# Reading an antibody interface with ribosomal protein uL30

The target is large ribosomal subunit protein uL30 from Actinomycetes.

Target sequence: MSQLKITQVRSTIGARWKQRESLRTLGLRRIRHSVIREDNPQTRGLIAVVSHLVEVAPADASSAGTGGSKK

Starting antibody Fv, numbered sequentially along each chain: VH: QVQLVQSGAEVKKPGSSVKVSCKASGGNFRLYNVHWVRQAPGQGLEWMGEIDPYRGTADYNQRFKGRVTITADESTSTAYMELSSLRSEDTAVYYCARGPTSEILNLPGIWGQGTLVTVSS VL: DIVMTQTPLSLSVTPGQPASISCRSSQSLLYYDGSNALHWYLQKPGQSPQLLIYEASNRLSGVPDRFSGSGSGTDFTLKISRVEAEDVGVYYCMQRGTNQATFGQGTKLEIK

In silico complex, binder last:
């Protein structure tokens, strides 16, 4: 029910082994890649390790603008 | 059931612009990137770019950089592709597409019906 | 710049016989987790494209098991174990090894 969209926004260049492992477990493979994960303590723990490499959005909330134009 | 419905066919003159819309229904619009793919008559598929509707960020095929603008409007669940400085070579069917499931959200999987854009003098 | 090369460009198959389509990329499509950023699409006559196989070997739900994908790195194959009339159309491979996407030229499958 409670879900997160997690997007990798920085490359893995210079990332430590634990950081790369957290990205792998999240399923993130490249810059601009996105995954959907449940909002639970395990997922939050993985995000915390790589918080500087990812951006996190709630799946159903409008917490930030899209940056796109309107019609 | 997820559907992508595109705007109707257009006839344009060289040098003008076209803006094609892609309205999504039956899904969570902000989760899925929307892709644009075109197909000239008798030719293969050509990826034009994609947008993340939540972040508002677009990635473009280098070939179209500078001529293509991809946008999204969450309030109407609609993505747009605008192609400027049209040439006869831009005559094609333009498709929008999004990921088919949350596990495959980064790929074009559910497609619109296509929009024919004809560029002629 | 990743170049995708499909062979053959055209294929005529007797119903019930196997078919095989090759796709080669100019660069490795292998992610660090061992998965491949190579996907297969079918465009049936008069229709929009449809995703068949993602990440080299995974069938999308609803795709018949006579379709299988294999390969890794730069060389990939789509196989149809027994071609049926509904399989006619143009098959495309597509890469997503970067934030770009590139389709192959397409392979037209016909029944003879």

Every structure and binding effect described here is a computed prediction, and none has been measured.

## 1. What does VH R30L do?

In the starting design, our first reference, VH R30 hydrogen-bonds through its backbone to target K5. The leucine mutant is expected to be a weaker binder, so arginine stays. The model cannot place the mutant reliably, and the old contact does not explain the loss, since leucine has the same backbone.

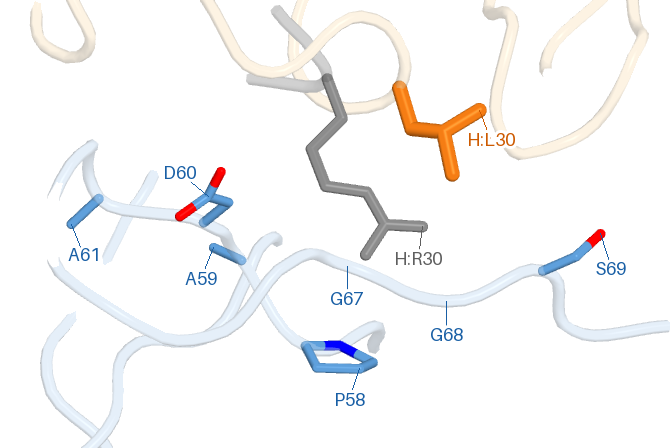
VH R30L near target P58, A59, D60 and A61, with the old side chain in gray, the new one in orange and target residues in blue. The close-ups each come from a single predicted structure, whose polar contacts are dashed; some don't hold up in repeat predictions, and the text doesn't count them.

## 2. How does VL R96N fare?

VL R96 makes a backbone hydrogen bond to target R30, with the two positive side chains close together. With asparagine here, the design is more likely to bind, by the model, and becomes the reference. The backbone bond survives, so the gain probably comes from removing the repulsion between like charges.

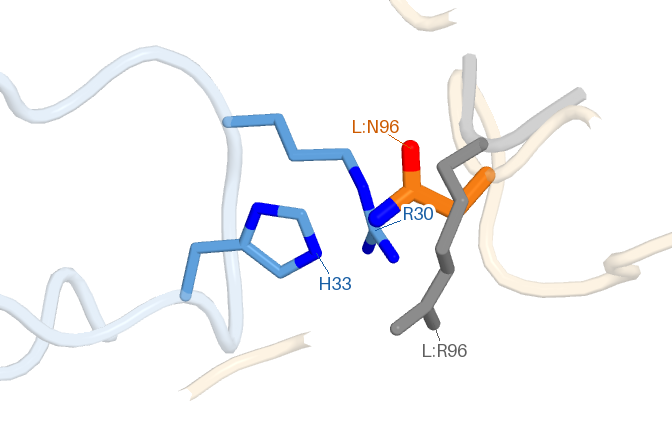
VL R96N beside target R30 and H33.

## 3. What happens with VH D59G?

VH D59 lies against target R32 and forms a salt bridge with it. Changing it to glycine is expected to give a weaker binder, and the reference stands. Glycine only grazes R32. With no side chain, it offers neither charge nor packing surface, which likely accounts for the loss.

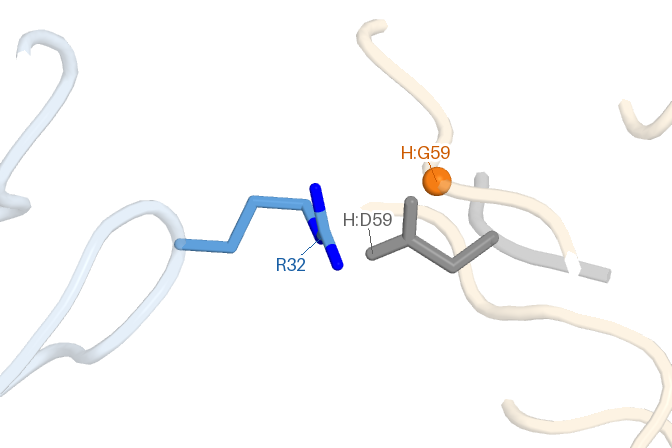
VH D59G beside target R32.

## 4. What is the effect of VH L31S?

VH L31 rests against target K5, I36 and A59, and its backbone hydrogen-bonds to K5. By the model, the serine mutant is less likely to bind, so it is set aside. The hydrogen bond remains but the packing disappears, suggesting that a small polar side chain cannot cover this largely nonpolar patch.

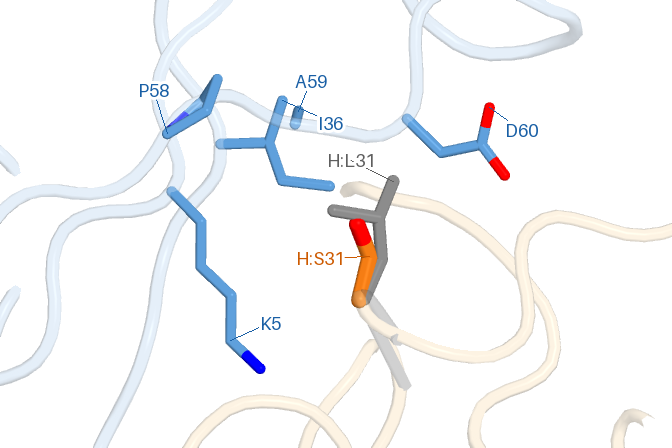
VH L31S with target K5, I36 and A59.

## 5. What does VH S102E change?

VH S102 sits against target I36. The glutamate mutant is expected to be a much weaker binder and is dropped. No dependable bound structure emerges, so any explanation is tentative, but holding a charged group against a hydrophobic isoleucine may be costly.

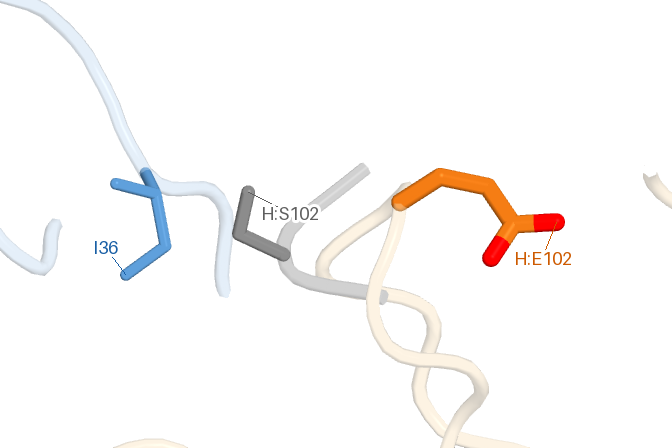
VH S102E laid onto the reference pose, beside target I36.

## 6. How does the design respond to VL Y32S?

VL Y32 lies against target R24 and R29 and hydrogen-bonds to the backbone of target L28. Serine makes the design far less likely to bind, by the model, and tyrosine stays. The mutant's placement is uncertain. Serine keeps a hydroxyl, but probably lacks the reach for that bond, and it has no ring for the arginines to lean on.

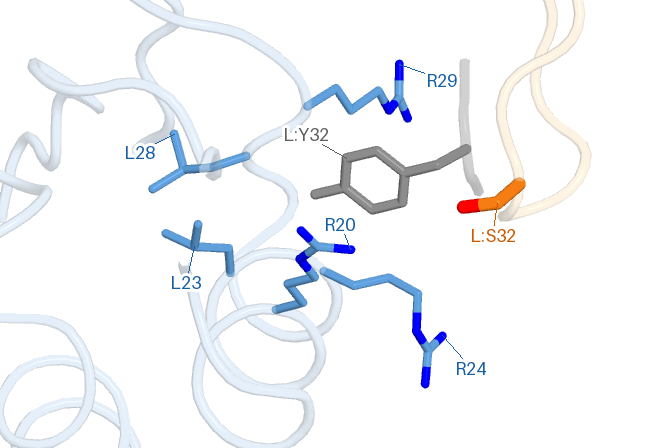
VL Y32S with target R24, L28 and R29.

## 7. What comes of VL T98W?

VL T98 uses its backbone to hydrogen-bond to target R30. A weaker binder is expected with tryptophan, so the mutation is not kept. The same bond is present afterward, and the contacts leave the loss unexplained.

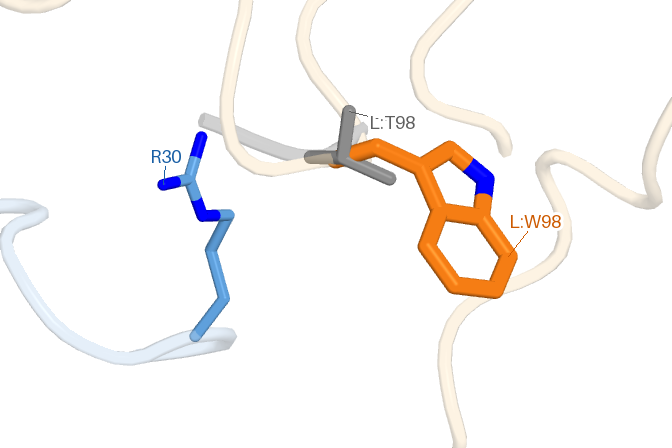
VL T98W beside target R30.

## 8. What about VL N99P?

VL N99 makes only glancing contact with target R30. The proline mutant is expected to be a stronger binder, and the reference now carries VL R96N+N99P. Proline brushes target R30 and R32, contacts that seem too light to explain the gain alone. Its ring restricts the backbone and may help hold this loop in a suitable shape.

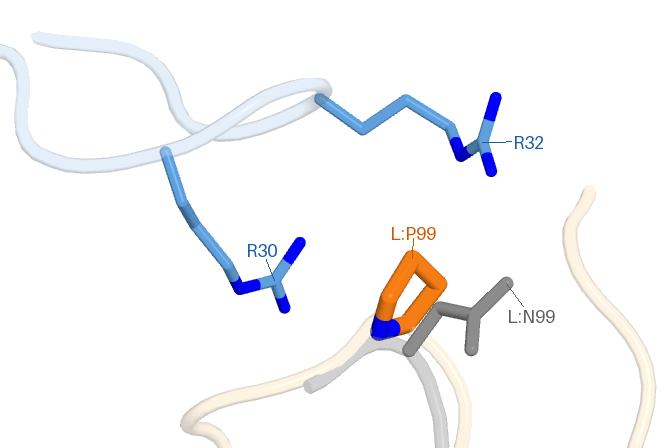
VL N99P with target R30 and R32.

## 9. What does VL D33P do?

VL D33 presses against target R29 and forms a salt bridge with it. The model rates the proline mutant far less likely to bind, so aspartate is retained.

Proline loses the bridge and only skims target R24, and the antibody shifts on the target. VH R30 now meets target D60, VH Y32 meets target I36, and VH N33 hydrogen-bonds to target K5. Meanwhile, VH N28 loses its bond to the target A59 backbone, VH S102 leaves target I36, and VH L105 leaves target S34. The salt bridge may anchor the original orientation, though proline could also distort the loop.

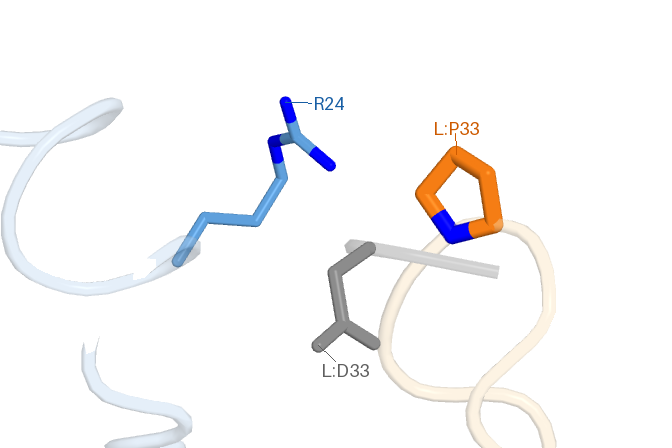
VL D33P near target R24, with the old binder laid onto the new pose.

## 10. How does VL Y32S fare in the current reference?

With VL N99P in place, VL Y32 still contacts target R24 and R29 and bonds to the target L28 backbone. Serine is again expected to give a much weaker binder and is discarded. Once more the model finds no reliable bound arrangement, suggesting that the proline cannot make up for the missing tyrosine.

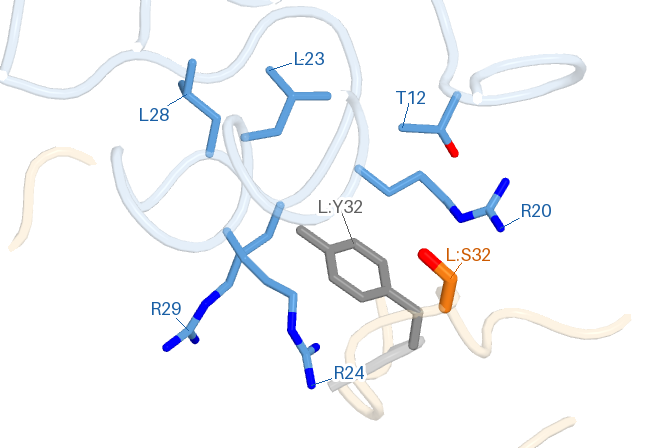
VL Y32S among target R20, L23, R24, L28 and R29.

## 11. What happens with VL S35Q?

VL S35 hydrogen-bonds to target R29. By the model, the glutamine mutant is about as likely to bind as the reference, which stays unchanged. Glutamine rests against R29 without the hydrogen bond, apparently trading one interaction for another of similar worth.

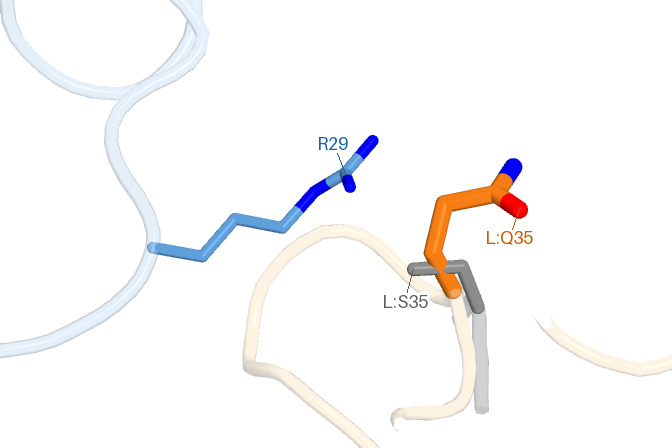
VL S35Q beside target R29.

## 12. What is the effect of VH S102W?

VH S102 touches target I36. With tryptophan, the design is expected to bind about equally well, and serine is kept. The large ring also lies against I36. There seems to be room here, so glutamate's earlier penalty more likely came from charge than from size.

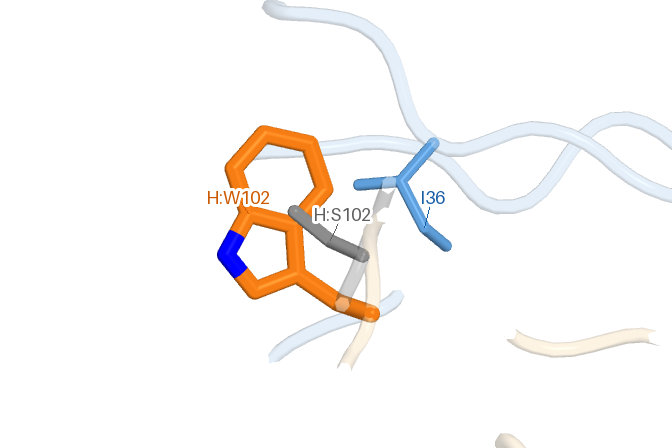
VH S102W beside target I36.

## 13. What does VH D52I change?

VH D52 forms a salt bridge with target K5. A much weaker binder is expected from the isoleucine mutation, so the reference holds. The mutant has no trustworthy modelled complex. A plausible reason is that the lysine loses its negative partner and faces a hydrocarbon side chain instead.

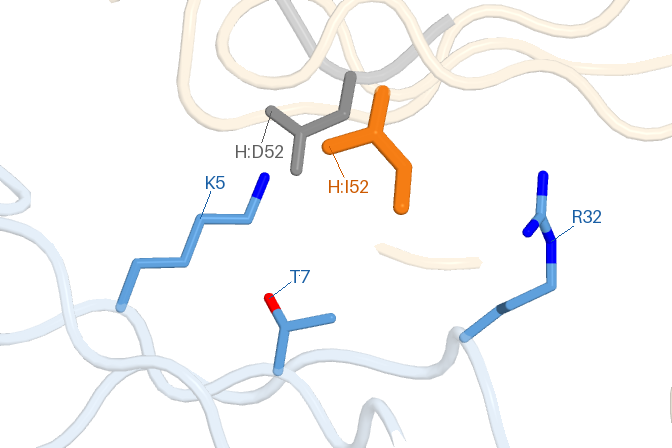
VH D52I with target K5, T7 and R32.

## 14. How does the design respond to VH L31I?

In this reference, VH L31 contacts target I36 and A59 and makes a backbone hydrogen bond to target K5. The isoleucine mutant is more likely to bind, by the model, and takes over as the reference. It keeps those interactions and also nestles against K5. Unlike serine, isoleucine preserves the hydrophobic bulk, and its different branching may fit the patch better.

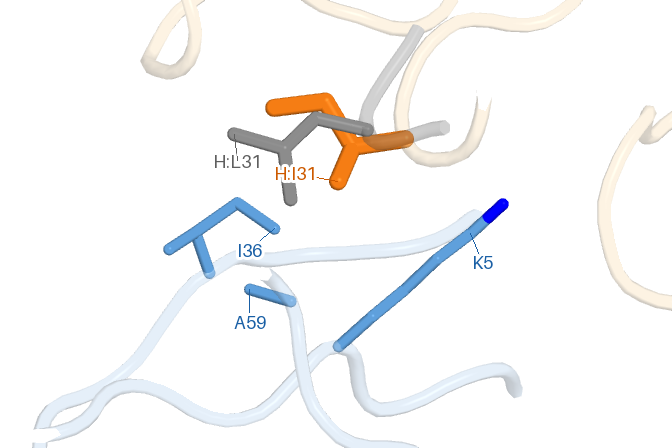
VH L31I with target K5, I36 and A59.

## 15. What comes of VH N106F?

VH N106 sits against target H33 and hydrogen-bonds to the backbone of target S34. Phenylalanine leaves the design far less likely to bind, by the model, and is not carried forward. The ring still meets H33, but the hydrogen bond is gone. Packing alone apparently cannot replace that polar link.

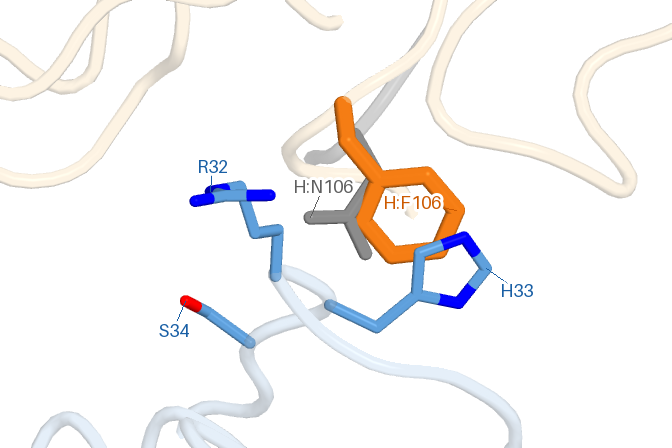
VH N106F with target R32, H33 and S34.

## 16. What about VH L105V?

VH L105 lies across target S34, V35 and I36. The valine mutant is expected to be a stronger binder and becomes the reference. Valine touches only S34, while elsewhere VH R30 gains contact with target A59. The shorter side chain may let the antibody settle more comfortably, but the local contacts do not explain the gain.

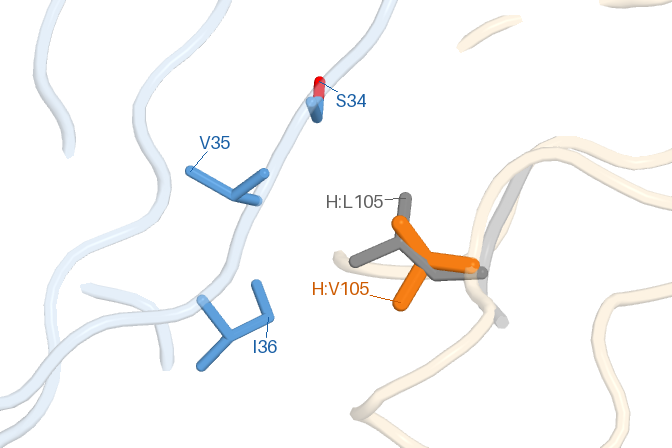
VH L105V with target S34, V35 and I36.

## What does this target want from a binder?

The best design overall combines VH L31I+L105V with VL R96N+N99P. It is expected to be a much stronger binder than the start, and its interface is predicted with confidence.

Final sequence: VH: QVQLVQSGAEVKKPGSSVKVSCKASGGNFRIYNVHWVRQAPGQGLEWMGEIDPYRGTADYNQRFKGRVTITADESTSTAYMELSSLRSEDTAVYYCARGPTSEIVNLPGIWGQGTLVTVSS VL: DIVMTQTPLSLSVTPGQPASISCRSSQSLLYYDGSNALHWYLQKPGQSPQLLIYEASNRLSGVPDRFSGSGSGTDFTLKISRVEAEDVGVYYCMQNGTPQATFGQGTKLEIK

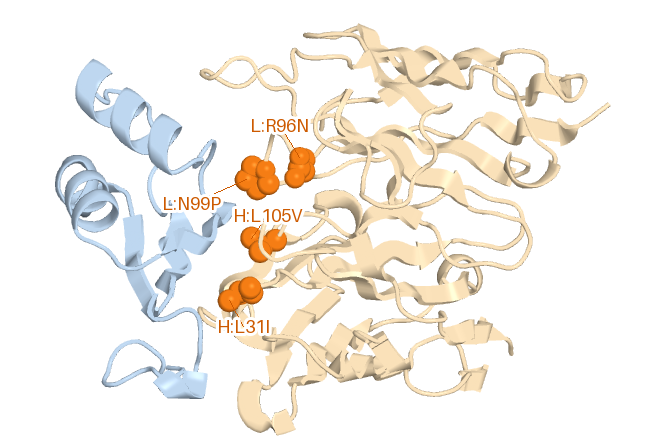
The whole final complex, with the target in pale blue, the binder in pale orange and side chains that differ from the start as orange spheres.

The target presents a strongly positive surface, and the predictions favor meeting it with acidic side chains: VH D52 for target K5, VH D59 for target R32, and VL D33 for target R29. VL E55 also pairs with target R29, and VH R55 with target E55, though neither was mutated. Beside target R30, neutral asparagine is preferred to arginine at VL 96.

Around these charges, the model favors an aromatic tyrosine at VL 32, lying against target R24 and R29, and a polar asparagine at VH 106. Both hydrogen-bond to the target's backbone. It also prefers hydrophobic isoleucine at VH 31 against target I36 and A59, compact valine at VH 105, and proline at VL 99, which rests on target R32 in the final complex. VL 35 tolerates glutamine and VH 102 tolerates tryptophan, with no predicted gain.

The predictions argue against removing the aspartate salt bridges, shrinking VL Y32 or VH 31 to serine, swapping VH N106 for a nonpolar ring, or placing glutamate beside target I36. They also disfavor leucine at VH 30 and tryptophan at VL 98, a reminder that a residue bonding through its backbone is not necessarily free to change.